Minibinder variants against a winged helix-turn-helix protein

The target was the winged helix-turn-helix domain-containing protein from Methylophaga sp., or possibly one domain of it.

Target sequence: MNNPNIDNQALDAKYSSASGDRMALLKHLNEKRVTTLQAREELGVMSPAPRILELRRMGHNIITHRRYERDITGRNHYQAEYELIAGGAS

Starting binder sequence: MSLERRLRRIIRGYRRDLRSLAREARAWIQEIRQARAQGLISEEQYRRKLRQVRAAYREALRELRELYQQQFDNAEAEDRARRRRRRRR

Backbone model:
Amino acid sequence: MNNPNIDNQALDAKYSSASGDRMALLKHLNEKRVTTLQAREELGVMSPAPRILELRRMGHNIITHRRYERDITGRNHYQAEYELIAGGAS
Amino acid sequence: MSLERRLRRIIRGYRRDLRSLAREARAWIQEIRQARAQGLISEEQYRRKLRQVRAAYREALRELRELYQQQFDNAEAEDRARRRRRRRR
Repeated sequence: MNNPNIDNQALDAKYSSASGDRMALLKHLNEKRVTTLQAREELGVMSPAPRILELRRMGHNIITHRRYERDITGRNHYQAEYELIAGGAS
Repeated sequence: MSLERRLRRIIRGYRRDLRSLAREARAWIQEIRQARAQGLISEEQYRRKLRQVRAAYREALRELRELYQQQFDNAEAEDRARRRRRRRR
């Protein structure tokens, strides 16, 4: 018997990874600001920008601060720092 | 993994994330348009909400471009280092 549930489970796990990324971001944003670097290295969220847009659409009041830092090679980098504003609409 | 395969994987991820951002922004704009058409928000609220979505979308695009540019640069730097090691042998 061909078991389509196995294929659905694999697909669900893949899309659950995006849902899991949103949960991880939201959980940590309730405690502190989260930078793009922290999202990648501490939370395993490799592409936070799409997840943040999704969270904003869901009604979360997330503010993006831009940090402009010069790296060791002399190139300037933008790094987003996300902040969740609890308790109110912006 | 060859440089070409690494770059293709990076580009594929970038395109996937671009599609996700565009889809989300379009859906959000449609919700705002529907609210205006239904009289649930004023014309001023409508313009403000659209400005907010556009700004959020532009920020997400910038962050996405920077993220994938770094991945692209890292892949090329690692490939150069591998080629340099081979020439020394």

All structures, and all judgments of whether a mutation helped or hurt binding, were computed rather than measured.

Variant 1. Here the binder carried asparagine 74 to aspartate, in its second helix, and was predicted to outperform the starting design. Neither side chain made a lasting contact with the target, so the contacts did not explain the gain. This variant became the running best.

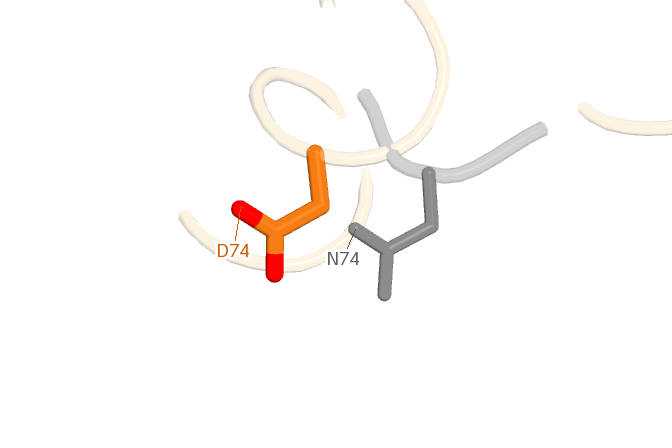
Asparagine 74 to aspartate, with the old side chain in gray and the new in orange; target residues, blue in the close-ups, are too distant to be drawn here. Here and below, any dashes link polar atoms that lie close in one sampled model; the description keeps to bonds found in a majority of the models.

Variant 2. For the variant combining glutamate 24 to valine with glutamate 66 to leucine, binding was expected to be stronger than the running best's. In the first helix, Glu24 had formed a salt bridge with the target's Arg57 but sat near the like-charged Glu54. Valine gave up both interactions while still resting against Leu53 and Glu54. In the second helix, Leu66 kept the contact with the target's Tyr78 but lost a salt bridge to its Arg66. The binder's Leu64 and Leu67 also lost contacts. Relief of repulsion and more nonpolar packing may have outweighed these losses, though neither mutation could be credited alone. Both were carried forward.

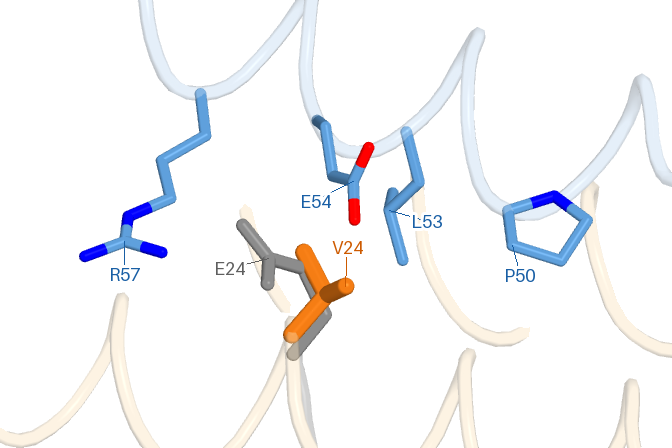
Glutamate 24 to valine, with the target's Pro50, Leu53, Glu54 and Arg57.

Variant 3. The tryptophan 28 to tyrosine variant's predicted binding fell far below the running best's. From the first helix, Trp28 had lain against the target's Arg56 and Arg57, whereas tyrosine reached only Arg57. The binder's Glu63 also traded a hydrogen bond to the target's Thr64 for contact with Tyr78. Arginines often lie flat on aromatic rings, and the broad indole probably covered this surface better. Trp28 stayed.

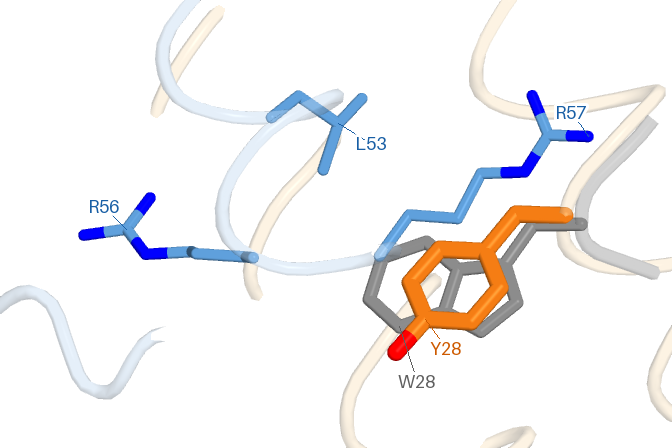
Tryptophan 28 to tyrosine, with the target's Leu53, Arg56 and Arg57.

Variant 4. With leucine 66 changed to phenylalanine, recognition of the target was predicted to continue essentially unaltered. Both side chains leaned on the target's Tyr78, while the binder's Glu63 lost hydrogen bonds to Thr64 and Tyr82. The site seemed to accept either hydrophobic shape, with no net reward for a ring. Leu66 was retained.

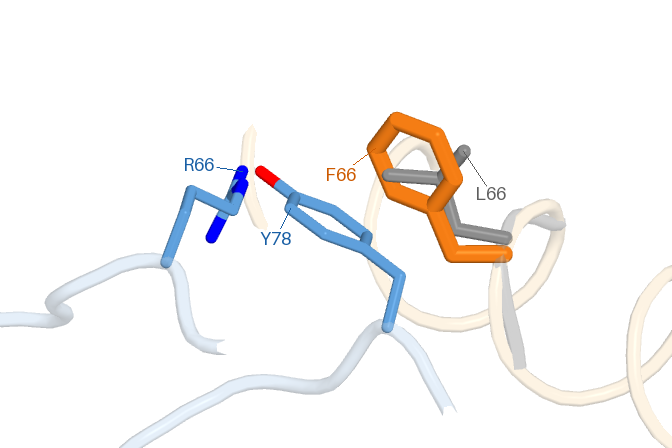
Leucine 66 to phenylalanine, with the target's Arg66 and Tyr78.

Variant 5. This binder carried leucine 21 to glutamine and was predicted to underperform the running best by a wide margin. Leu21, in the first helix, had nestled against the target's Pro50 and Leu53. The variant could not be placed reliably on the target, so its contacts were unknown. That nonpolar patch probably needed a substantial hydrophobic partner, a role a polar amide fills poorly. The mutation was dropped.

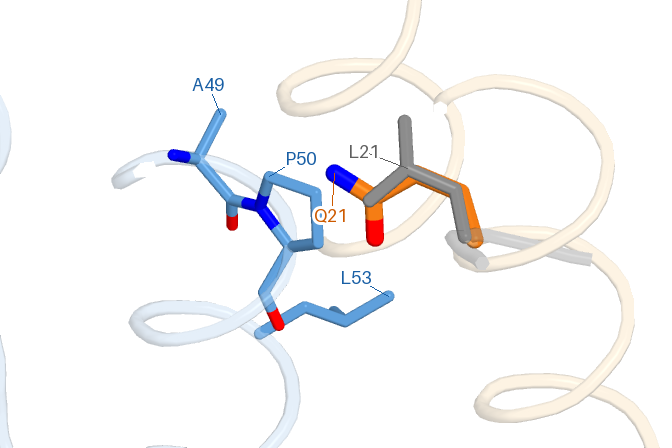
Leucine 21 to glutamine, with the target's Ala49, Pro50 and Leu53.

Variant 6. For the glutamate 78 to aspartate variant, the expectation was stronger binding than the running best's. Glu78, late in the second helix, had found no consistent partner, but aspartate formed a salt bridge with the target's Arg75. The charge was unchanged, so the shorter side chain presumably positioned it better. Asp78 joined the running best.

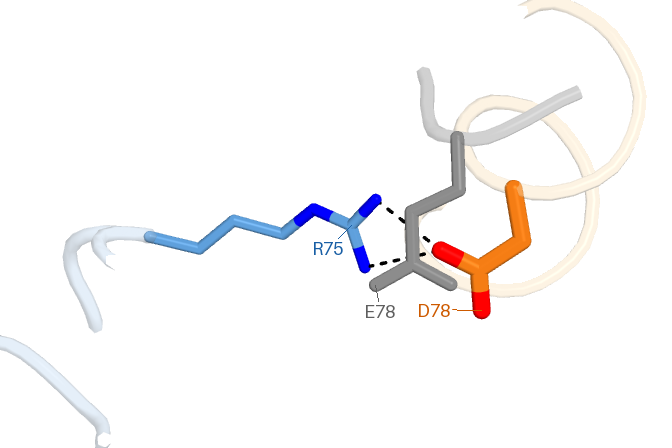
Glutamate 78 to aspartate, with the target's Arg75.

Variant 7. The glutamate 63 to arginine variant's modelled binding trailed far behind the running best's. Glu63, in the second helix, had touched the target's Ala80, and with arginine no trustworthy bound arrangement emerged. A long, positive side chain was probably unwelcome so near the target's Arg56 and Arg66. Glu63 stayed.

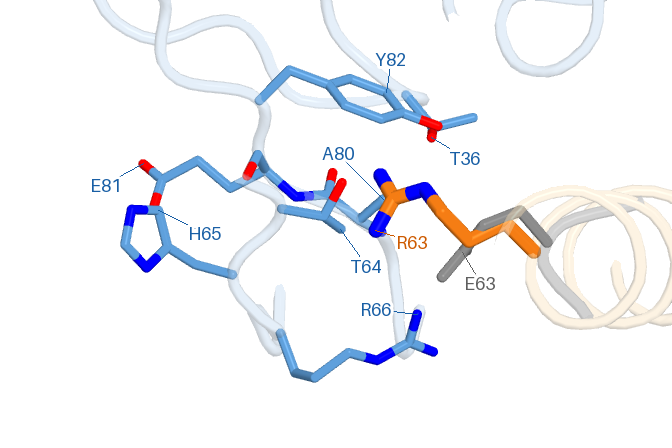
Glutamate 63 to arginine, laid onto the earlier design's pose, with target residues including Thr64, Arg66, Ala80 and Tyr82.

Variant 8. Changing alanine 27 to glutamine was predicted to leave recognition about the same. Ala27, in the first helix, had only grazed the target's Arg57, while glutamine lay against it and formed a hydrogen bond. Such a bond may gain little when water can serve the same groups equally well. The mutation was not adopted.

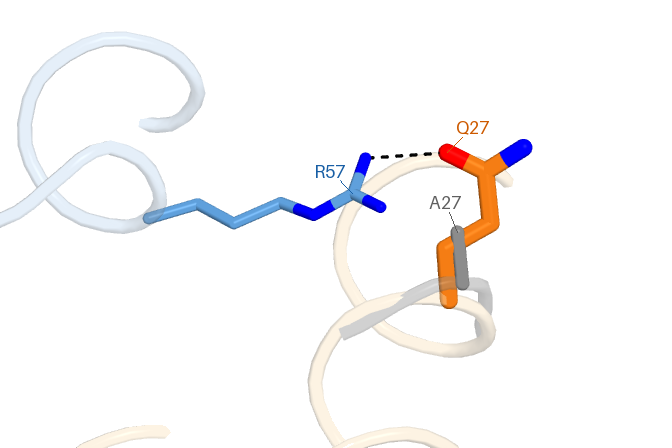
Alanine 27 to glutamine, with the target's Arg57.

Variant 9. Here the binder carried aspartate 17 to threonine and was predicted to underperform the running best. Both first-helix side chains hydrogen-bonded to the target's Ser47 and touched Pro50, so the local contacts did not explain the decline. Elsewhere, the binder's Glu59 lost its hold on the target's Thr64, and Asp74 gained a hydrogen bond to His77. A carboxylate may simply have been the better partner for the serine hydroxyl. Asp17 was kept.

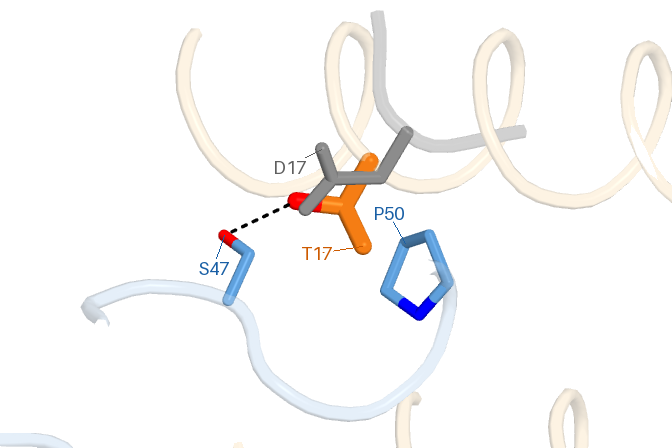
Aspartate 17 to threonine, with the target's Ser47 and Pro50.

Variant 10. For the leucine 64 to phenylalanine variant, binding was expected to be weaker than the running best's. Leu64, in the second helix, had fitted against the target's Ala49 and Pro50, but phenylalanine merely brushed Ala49. New contacts from the binder's Leu21, Glu63 and Asp74 did not make up the difference. The rigid ring probably fitted this spot less well than a branched chain. Leu64 remained.

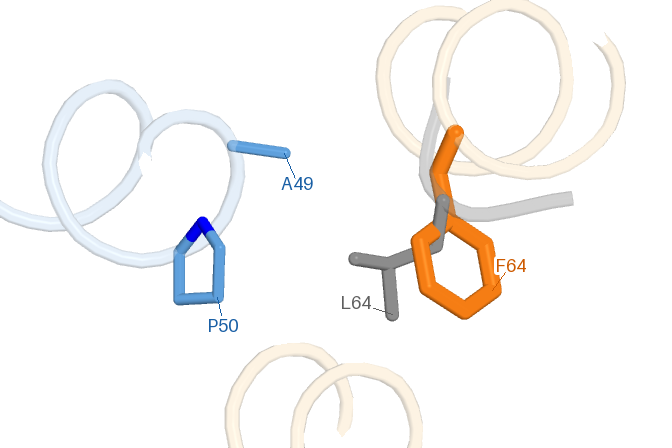
Leucine 64 to phenylalanine, with the target's Ala49 and Pro50.

Variant 11. The glutamine 70 to asparagine variant's predicted binding surpassed the running best's. Gln70, in the second helix, had rested against the target's His77. Asparagine kept that contact and hydrogen-bonded to both His77 and the backbone of Tyr78. The binder's Glu63 also gained a salt bridge to Arg56 and contact with Thr64, and Asp74 gained a hydrogen bond to His77. The shorter amide apparently matched the spacing to this target strand. Asn70 was carried forward.

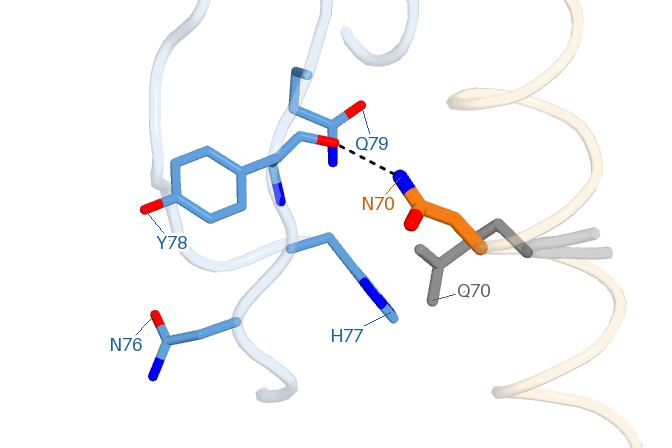
Glutamine 70 to asparagine, with the target's Asn76, His77, Tyr78 and Gln79.

Variant 12. With leucine 21 changed to alanine and alanine 56 to arginine, recognition was predicted to deteriorate sharply. The binder's Leu21 had covered the target's Pro50 and Leu53, and its Ala56, in the second helix, had just reached the target's Leu53 and Arg56. The variant yielded no dependable bound structure. Alanine may have left the hydrophobic patch uncovered, consistent with variant 5, while arginine may have crowded and repelled the target's Arg56. Their effects could not be separated, and neither was kept.

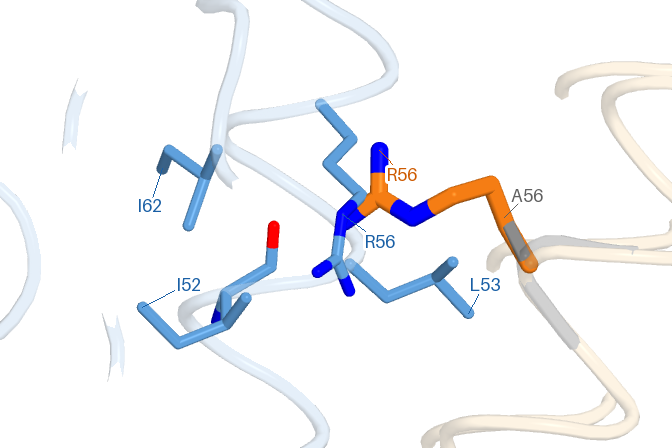
Alanine 56 to arginine, laid onto the earlier design's pose, with the target's Ile52, Leu53, Arg56 and Ile62.

Variant 13. This binder carried alanine 25 to leucine and alanine 77 to glutamate, and was predicted to roughly match the running best. In the first helix, Ala25 had skimmed the target's Leu53, and leucine found no lasting contact. In the second, Glu77 touched the target's Arg75 as alanine had, without forming a salt bridge. Neither larger side chain seemed to add a useful interaction, and both alanines stayed.

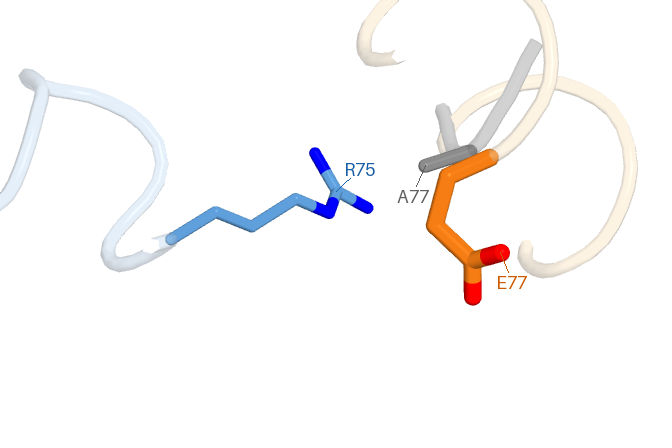
Alanine 77 to glutamate, with the target's Arg75.

Variant 14. For the leucine 67 to phenylalanine variant, binding was expected to be on par with the running best's. Leu67, in the second helix, had touched the target's Arg40, and phenylalanine extended this to Thr36 and Pro48. The binder's Arg16 and Gln71 also gained hydrogen bonds to Ser47 and Arg40, respectively. There was evidently room for a ring, but the contacts did not explain why it brought no benefit. Leu67 was retained.

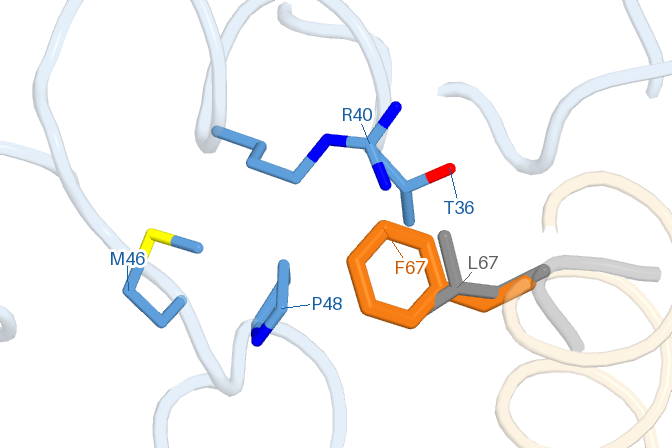
Leucine 67 to phenylalanine, with the target's Thr36, Arg40, Met46 and Pro48.

Variant 15. The tryptophan 28 to phenylalanine variant's computed binding fell far short of the running best's. Trp28 now spanned the target's Leu53, Arg56 and Arg57, and phenylalanine kept the arginines but lost Leu53. Together with variant 3, this suggested that aromatic character was insufficient without the indole's breadth. The mutation was dropped.

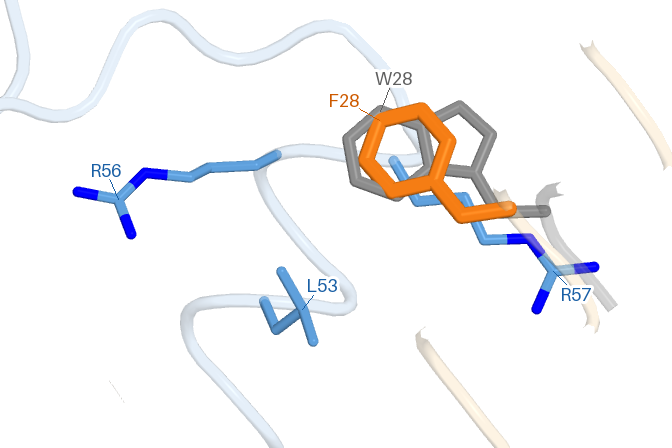
Tryptophan 28 to phenylalanine, with the target's Leu53, Arg56 and Arg57.

Variant 16. Changing alanine 27 to glutamate along with tryptophan 28 to glutamate was predicted to impair recognition severely. Glu27 turned a faint contact with the target's Arg57 into a salt bridge, and the binder's Glu59 gained another with Arg66. Glu28, however, touched only Arg57, leaving Leu53 and Arg56 behind. The mutations were not tested separately, but the other replacements of Trp28 made loss of the indole the likelier cause. Neither was adopted.

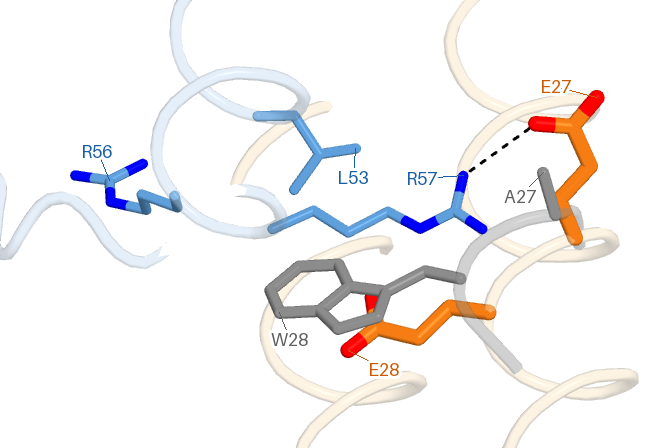
Tryptophan 28 to glutamate and alanine 27 to glutamate, with the target's Leu53, Arg56 and Arg57.

Variant 17. Here the binder carried glutamate 63 to aspartate and was predicted to perform about as well as the running best. Glu63 had formed a salt bridge with the target's Arg56, hydrogen-bonded to Thr64 and Tyr82, and touched Ala80. Aspartate lost Thr64, kept Ala80 and Tyr82, and moved its salt bridge to Arg66. Alongside variant 7, this suggested that an acid of either length suited the site. Glu63 stayed.

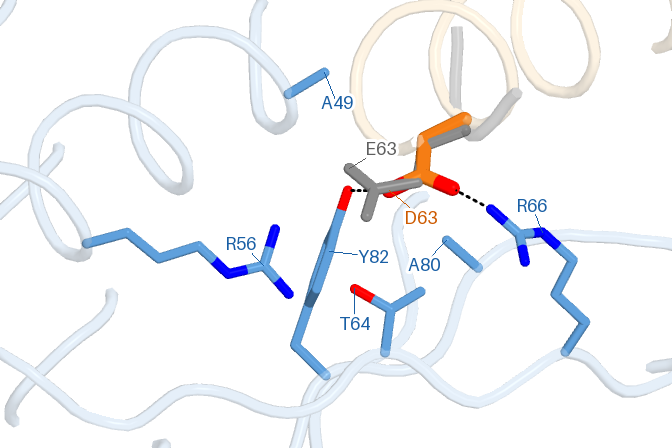
Glutamate 63 to aspartate, with target residues including Arg56, Thr64, Arg66, Ala80 and Tyr82.

The best design overall was variant 11, which differed from the start by Val24, Leu66, Asn70, Asp74 and Asp78. It was predicted to bind far better than the starting design, with a confidently modelled interface.

Final binder sequence: MSLERRLRRIIRGYRRDLRSLARVARAWIQEIRQARAQGLISEEQYRRKLRQVRAAYREALRELRLLYQNQFDDAEADDRARRRRRRRR

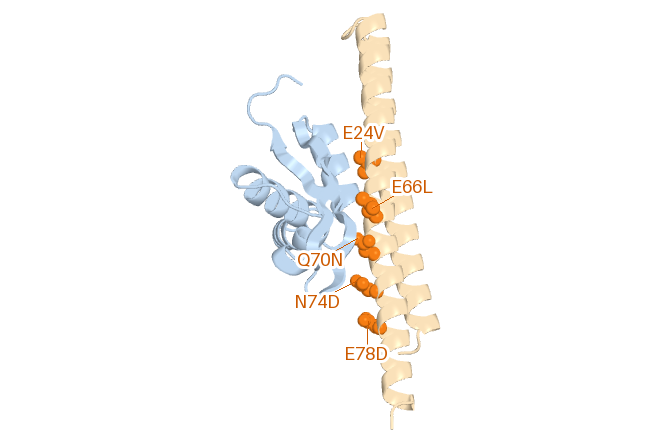
The final complex, with the target in pale blue, the binder in pale orange and the side chains that differ from the start as orange spheres.

For this target, the predictions favored hydrophobic cover over its Ala49, Pro50 and Leu53 and the flanks of Arg56 and Arg57. The binder supplied this with Leu21, Trp28 and Leu64, with Val24 alongside. Leucine or phenylalanine served about equally at binder positions 66 and 67, facing the target's Tyr78 and Arg40, respectively.

Around that core, the predictions favored acids and well-spaced polar groups. These were the binder's Asp17 at the target's Ser47, an acid at position 63 near Arg56 and Arg66, Asn70 at His77 and the Tyr78 backbone, and Asp74 and Asp78, both paired with Arg75 in the final model. The binder's Glu31 and Glu59 also formed salt bridges with Arg57 and Arg56, respectively, but were never varied.

The predictions argued against a smaller ring at binder position 28, a polar side chain at 21, arginine at 63, threonine at 17 and phenylalanine at 64. Shrinking Leu21 or placing arginine at 56 also looked risky, though these were tried only together. Extra contacts from positions 27 and 67 earned nothing in predicted binding, whereas shorter polar side chains at 70 and 78 did.